User: The target is a GIY-YIG domain-containing protein from Archaeoglobales, possibly just one domain of it: MVKGRSYILVLKLDRESIVEVGALGKIVFKPGYYLYVGSAKVGVSRICRHFRREKKLKWHIDYLSVVAEPLHAYLFHREECDVAAMLAERFECIPRFGCSDCLCRSHLFYSAKLPTFHAPILRPEDCR
The starting binder is a nanobody: QVQLQESGGGLVQPGGSLRLSCAASGSIADFDYVGWYRQPPGKQREWVATIFNEGIRIYADSVKGRFAISRDNAKNTVYLQMNDLKPEDTAVYYCNAFYRDVLSWGQGTQVTVSS

The two are predicted to dock like this:
Amino acid sequence: MVKGRSYILVLKLDRESIVEVGALGKIVFKPGYYLYVGSAKVGVSRICRHFRREKKLKWHIDYLSVVAEPLHAYLFHREECDVAAMLAERFECIPRFGCSDCLCRSHLFYSAKLPTFHAPILRPEDCR
Amino acid sequence: QVQLQESGGGLVQPGGSLRLSCAASGSIADFDYVGWYRQPPGKQREWVATIFNEGIRIYADSVKGRFAISRDNAKNTVYLQMNDLKPEDTAVYYCNAFYRDVLSWGQGTQVTVSS
Repeated sequence: MVKGRSYILVLKLDRESIVEVGALGKIVFKPGYYLYVGSAKVGVSRICRHFRREKKLKWHIDYLSVVAEPLHAYLFHREECDVAAMLAERFECIPRFGCSDCLCRSHLFYSAKLPTFHAPILRPEDCR
Repeated sequence: QVQLQESGGGLVQPGGSLRLSCAASGSIADFDYVGWYRQPPGKQREWVATIFNEGIRIYADSVKGRFAISRDNAKNTVYLQMNDLKPEDTAVYYCNAFYRDVLSWGQGTQVTVSS
């Protein structure tokens, strides 16, 4: 039995940016790709809001999305923190990002190259 | 437990079309999503397409523009319309469905694209 649903949102940052991420303060983001782990338990339409760049700043990821372009999301049948732990084995993390409700070190990771996963992929155009 | 049964596979020439069906024992209107996967000979199973309860449809790059996923809630059936078939589309095609935190799989149907 597969429990939980989660996603990895891939964002591209073209140039180094200093972003004030809510209560986390100012964070320096180097150019490259960022992998954000979130929950899809309430539906895939929740993921689609990341592709709309006019949303209100509510979550840590919303602040990064001001400067970084959301490219697509990979969908998983795993719990959010299990996916974050999987990413932590291979990717550098941005500490304490998006994990106020769990014991994970972070839900945001960095890659210099475009990462790919063997999983269903949701793109902006799928969100109509 | 949701039971799924695929049908509609067969032998077809390159450029041809097939429509696969995935019949469900439960009401598909309540499913979170239904997906199609395929396992080519000697390869790992790969994702093909998914239709979500919200109506969003997503496709693997290799089939986008050629395949179309749809559903008929009255018949409790999800379809995969496969057009412009290529030899590399040869595989056993499986449907799956996610409902109440349980992922269920069908038994598969063979599609062979050969000249």
Where does it sit?

Advisor: The site on the target combines helical residues (Val44, Ser45, Cys48, Glu125, Asp126), Leu75 on a strand, and loop residues (Met1, Val2, Arg5, Gly43, His77, Ala119 through Arg123). The nanobody meets it with its CDRs and part of its framework. Numbering is sequential along each chain, with no antibody scheme. Every structure and effect on binding here is a computed prediction, not a measurement.

User: Take the starting nanobody as the reference. What does D32T/D101L/L103D do?

Advisor: The predicted effect is strongly negative. In CDR1, Thr32 gives up the salt bridge from Asp32 to target Arg5. In CDR3, Leu101 settles against target Lys41, while Asp103 replaces a leucine's packing against target His77 with a hydrogen bond and also pairs with Arg5. The new contacts apparently don't compensate, though no single mutation can be blamed.

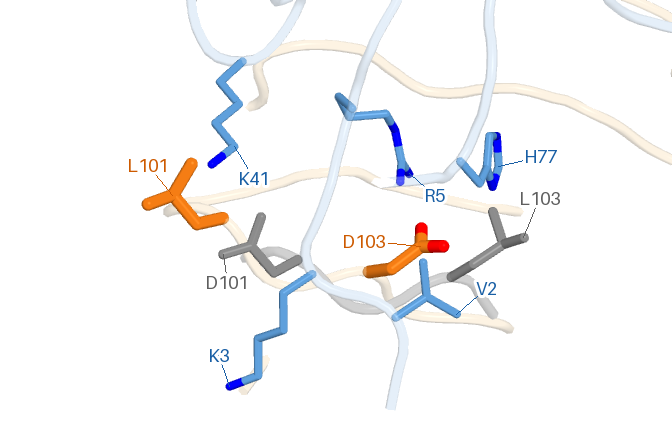
D101L and L103D near target Arg5, Lys41 and His77, with old side chains gray, new ones orange and target residues blue. In every panel, a dashed line is a polar contact in that particular model; a bond that most other predictions lack is treated as absent in the text.

User: What about I58V, in CDR2?

Advisor: Its predicted effect is strongly negative. Ile58 lies against target Leu122 and Asp126, and with valine the nanobody can't be placed reliably. Valine is just one carbon smaller, so this spot may need isoleucine's full reach.

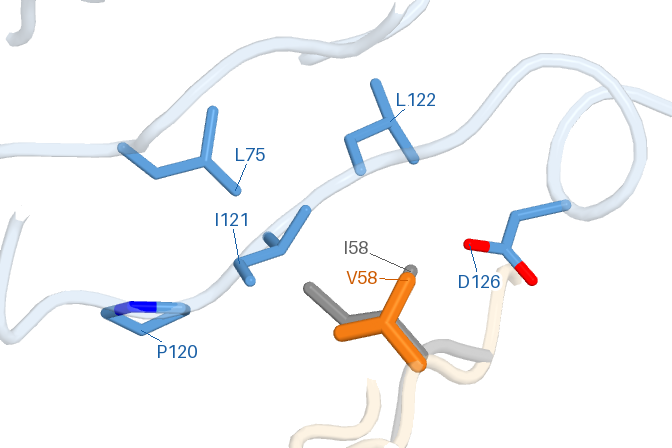
I58V beside target Leu122 and Asp126.

User: And F31I/F98L/Y99V?

Advisor: The predicted effect is positive, and this mutant becomes the reference. In CDR3, Leu98 keeps the phenylalanine's contact with target Arg5 and adds target Val2, a natural partner for an aliphatic side chain. Framework Lys64 gains a salt bridge to target Glu125. Positions 31 and 99 make no lasting contact before or after, but the credit belongs to the three mutations together.

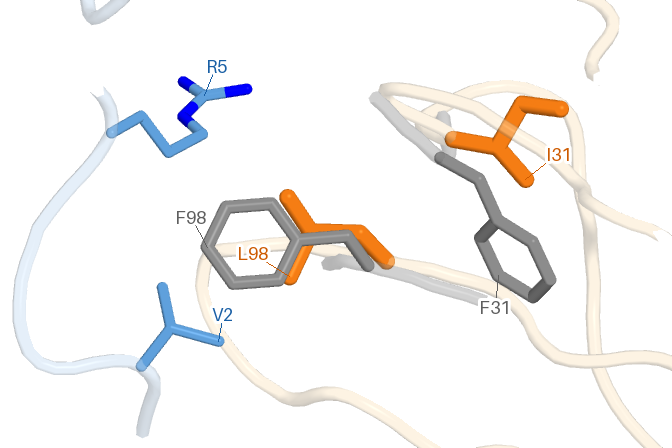
F98L and F31I, with target Val2 and Arg5.

User: What happens with Y33E, in CDR1?

Advisor: This has a positive predicted effect, so Glu33 joins the reference. Like the tyrosine, it rests against target His77 and hydrogen-bonds to it, but its carboxylate also forms a salt bridge with target Arg5. Binder Asp32 loses its own bridge to Arg5, and the bridge from Lys64 goes too. Glutamate probably suits this spot because it engages both target residues at once.

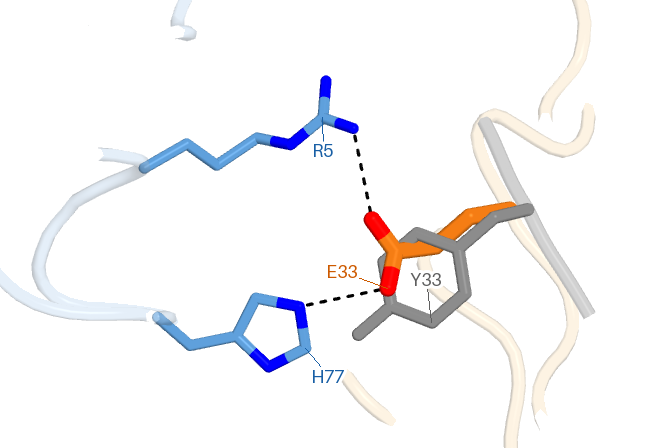
Y33E beside target Arg5 and His77.

User: How does F52M fare?

Advisor: The predicted effect is negative. Phe52, in CDR2, spans target Val44 and Leu75, whereas methionine reaches only Val44. Nearby, binder Glu54 loses its hydrogen bond to the backbone of target Ser45. A flexible chain seems a poor substitute for the ring on this hydrophobic patch.

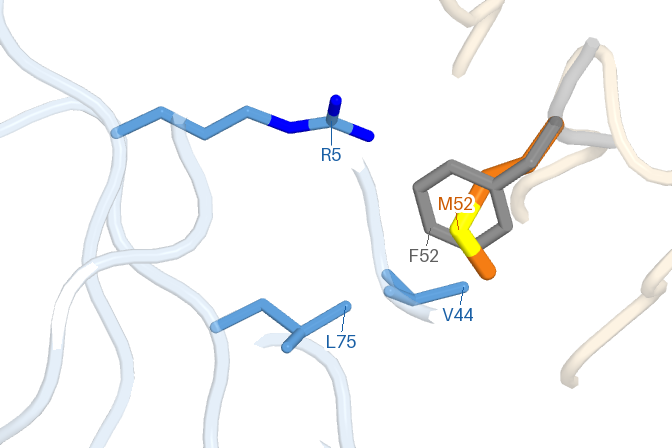
F52M with target Val44 and Leu75.

User: What comes of E33L/L98P/L103V?

Advisor: A large negative effect is predicted. Leu33 still touches target His77 but can form neither the hydrogen bond nor the salt bridge to target Arg5, which returns to binder Asp32. Pro98 trades target Val2 and Arg5 for His77, and the shorter Val103 loses both Val2 and His77. Any of these losses could contribute.

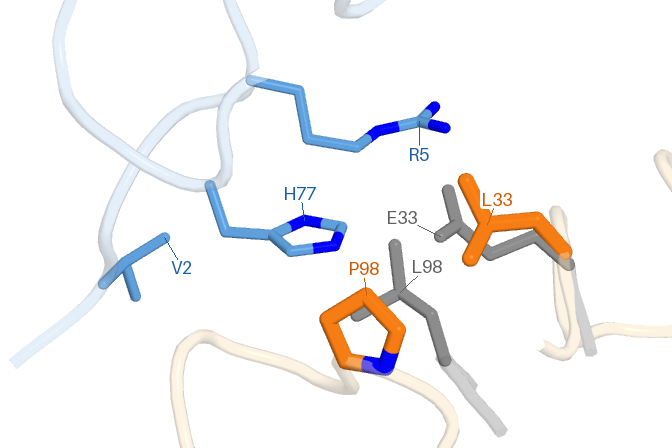
E33L and L98P near target Val2, Arg5 and His77.

User: And E54S/I56H/R57H, all in CDR2?

Advisor: The predicted effect is strongly negative. Glu54 hydrogen-bonds to the backbone of target Val44 and Ser45, while the shorter serine only grazes Val44. His56 keeps the isoleucine's contact with Val44 but exchanges Ser45 for target Cys127. Position 57 stays peripheral. The lost hydrogen bonds are a plausible cause, though untested alone.

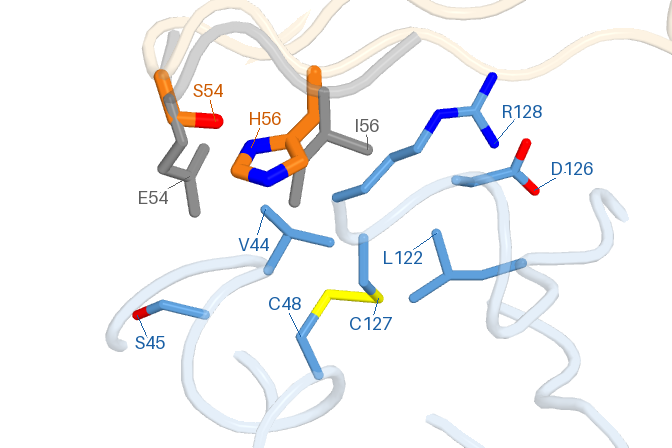
I56H and E54S near target Val44, Ser45 and Cys127.

User: What does D101S do?

Advisor: The predicted effect is neutral, and the reference keeps Asp101. Its backbone hydrogen-bonds to the backbone of target Val2, and serine makes the same kind of bond with target Lys3. A main-chain contact needs no particular side chain, which may explain the tolerance.

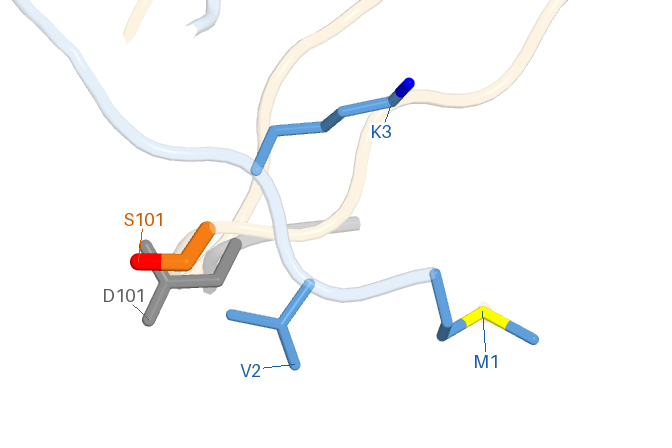
D101S beside target Met1, Val2 and Lys3.

User: How about F52L?

Advisor: Here the prediction is negative. Leucine touches target Val44 and Leu75, just as phenylalanine does, but other contacts go: binder Glu54 with target Ser45, Ile58 with target Leu122, and Leu98 with target Arg5. Together with the methionine result, this suggests that the ring's shape helps seat the surrounding interface.

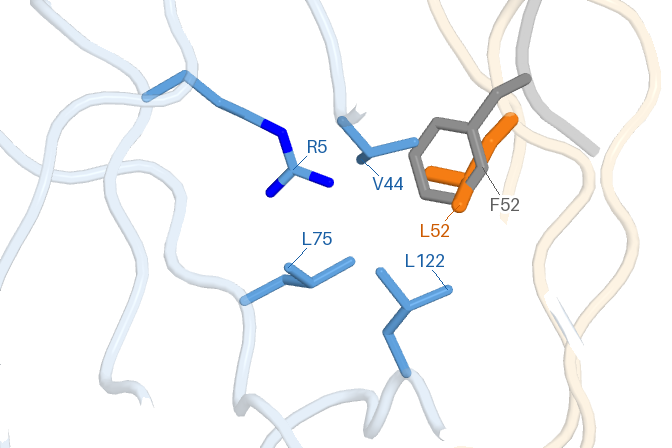
F52L with target Arg5, Val44, Leu75 and Leu122.

User: What is the result for D32Y/E33N/E54M?

Advisor: The predicted effect is strongly negative. No dependable arrangement of the complex emerges, so new contacts can't be read. Three carboxylates vanish, including those that engage target Arg5 and His77 (from Glu33) and the target backbone at Val44 and Ser45 (from Glu54). Losing both anchors is a reasonable suspect.

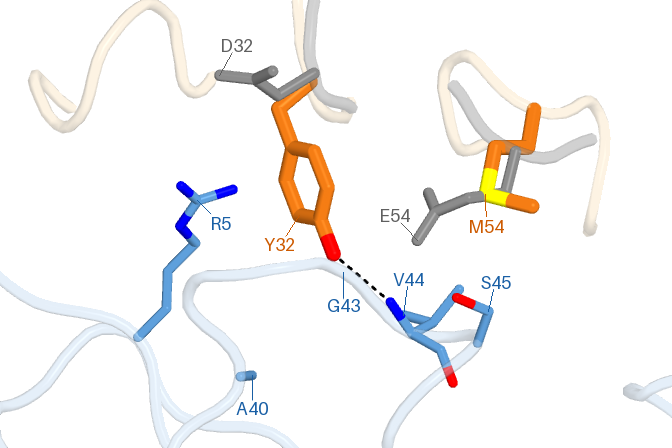
D32Y and E54M near target Arg5, Val44 and Ser45.

User: And E33Y/R100S/D101S?

Advisor: For this mutant the predicted effect is large and negative. The restored Tyr33 only skims target His77, leaving target Arg5 to binder Asp32. Ser100 loses the arginine's faint contact with target Met1, and Ser101 makes no backbone hydrogen bond. Since D101S alone is neutral and Y33E is favorable, the reversal at 33 probably contributes.

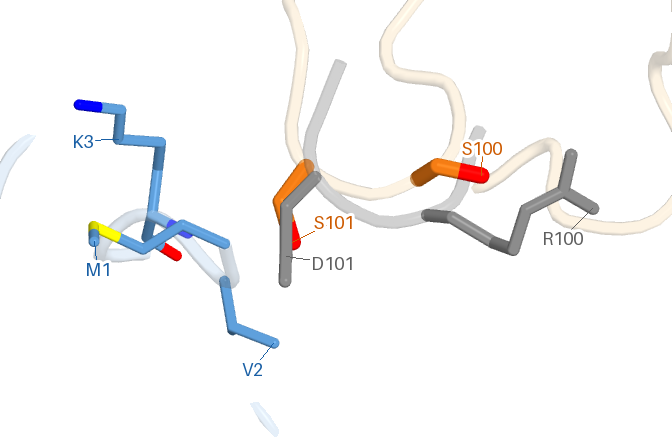
D101S and R100S near target Met1, Val2 and Lys3.

User: What about E33Y/F52L/L103Y?

Advisor: A strongly negative effect is predicted. Tyr33 lies against target His77 without the glutamate's hydrogen bond or salt bridge, and Tyr103 keeps His77 but loses target Val2. Leu52 retains its hydrophobic partners, while binder Glu54 again loses its bond to target Ser45. The outcome fits the single-mutation preferences for Glu33 and Phe52.

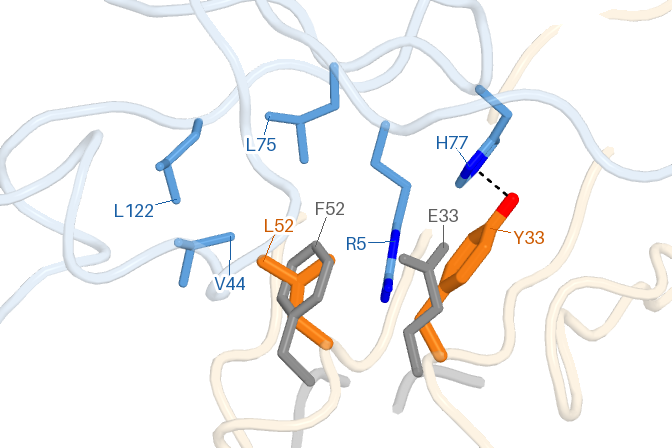
F52L and E33Y with target Arg5, Val44, Leu75 and His77.

User: How does D32R/R57P/R100H turn out?

Advisor: The predicted effect is strongly negative. Position 32 moves from the edge of target Arg5 to the edge of target Lys41 and Val42, Pro57 stays marginal, and His100 loses target Met1. Binder Asp101 even gains a salt bridge to Lys41. These contacts don't explain the drop; arginine near a positive patch, or proline straining CDR2, might.

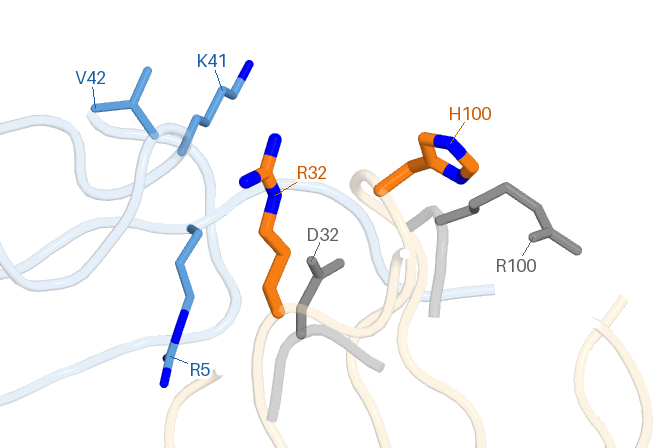
D32R and R100H near target Arg5, Lys41 and Val42.

User: What does E33S do?

Advisor: Its predicted effect is negative. Serine is short and uncharged, and holds neither target Arg5 nor His77. Binder Asp32 and Asp101 both form salt bridges with Arg5 instead, without making up the loss. Where the carboxylate sits therefore seems to matter.

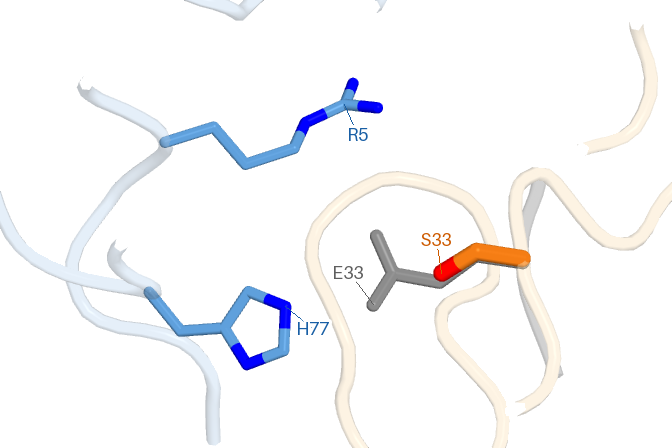
E33S beside target Arg5 and His77.

User: And D32G/D101A/L103F?

Advisor: The prediction is a large negative effect. Gly32 loses the aspartate's slight contact with target Arg5, and Ala101 loses the backbone bond to target Val2. Phe103 keeps target His77 but not Val2, and binder Leu98 leaves Arg5. The hold on the target's N-terminal stretch appears to loosen, with no one mutation clearly responsible.

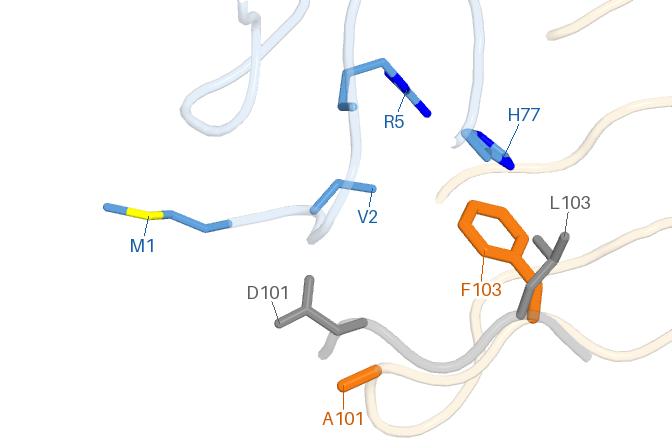
L103F and D101A near target Val2, Arg5 and His77.

User: What happens with F52M/R57S/L103D?

Advisor: The predicted effect is strongly negative. Met52 again misses target Leu75, and binder Glu54 loses its bond to target Ser45. Ser57 remains peripheral. Asp103 hydrogen-bonds to target His77 but gives up the leucine's packing against it and target Val2. The drop exceeds that of F52M alone, so the other mutations probably add a cost.

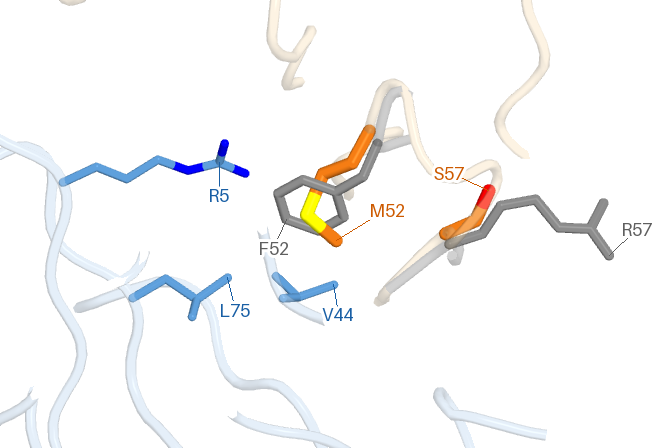
F52M and R57S with target Arg5, Val44 and Leu75.

User: What about L103Y alone?

Advisor: The predicted effect is neutral, so Leu103 stays. Tyrosine keeps target His77 and loses target Val2, which binder Asp32 picks up. Phe52 replaces Leu98 against target Arg5, Lys64 regains its bridge to target Glu125, and Glu33 loses its hydrogen bond to His77. Gains and losses seem to cancel.

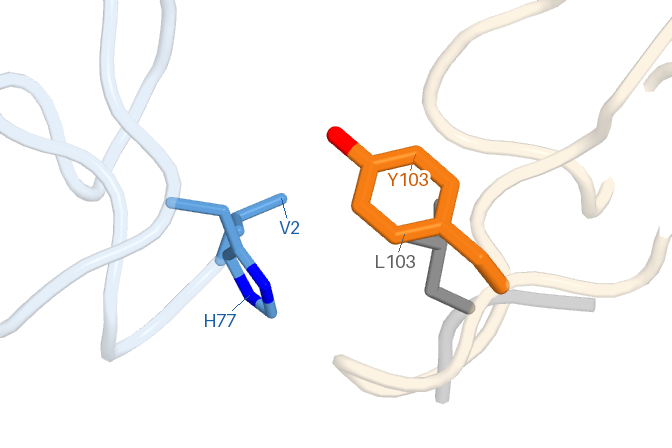
L103Y beside target Val2 and His77.

User: And R57I?

Advisor: Essentially no change is predicted, and the reference keeps Arg57. Either side chain merely brushes target Asp126, so the charge at this CDR2 position appears to contribute little.

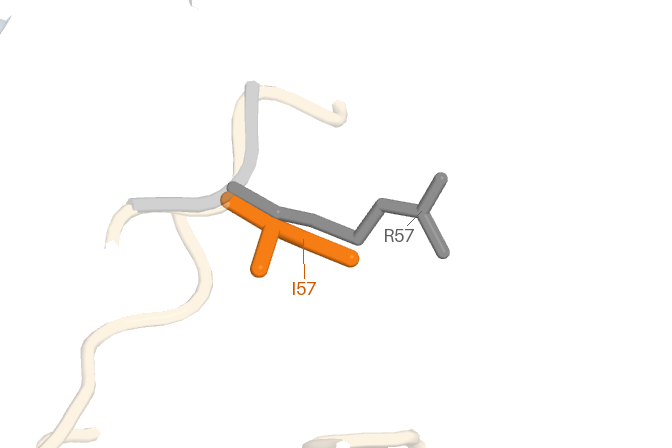
R57I, with no target residue close enough to be drawn.

User: Which design is best overall?

Advisor: The reference carrying F31I/Y33E/F98L/Y99V, whose predicted effect relative to the start is positive and whose interface is modelled with confidence.
Its sequence is: QVQLQESGGGLVQPGGSLRLSCAASGSIADIDEVGWYRQPPGKQREWVATIFNEGIRIYADSVKGRFAISRDNAKNTVYLQMNDLKPEDTAVYYCNALVRDVLSWGQGTQVTVSS

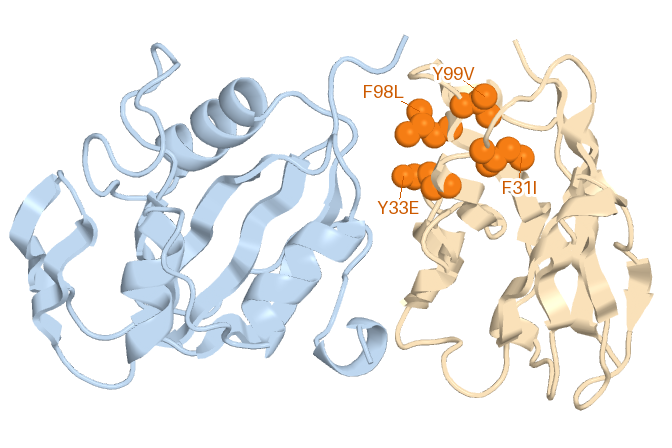
The final complex, with the target pale blue, the binder pale orange and side chains that differ from the start as orange spheres.

User: What does this target want from a binder?

Advisor: The predictions favor glutamate at binder position 33, reaching both target Arg5 and His77; phenylalanine at 52, across target Val44 and Leu75; and isoleucine at 58, against target Leu122 and Asp126. Single mutations support each choice.

Less directly, they favor Glu54 bonding to the target backbone at Val44 and Ser45, Ile56 packing beside it, and Leu98 against target Val2 and Arg5. Position 103 takes leucine or tyrosine against His77, while 57 accepts isoleucine and 101 serine. Framework Trp47 covers target Pro120 and Ile121, and Asp61 pairs with target Arg123, though neither is varied.

The predictions disfavor tyrosine or serine at 33, methionine or leucine at 52, and valine at 58. They also warn against relying on an acid elsewhere to replace Glu33: a salt bridge to Arg5 seems most useful from a side chain that also reaches His77.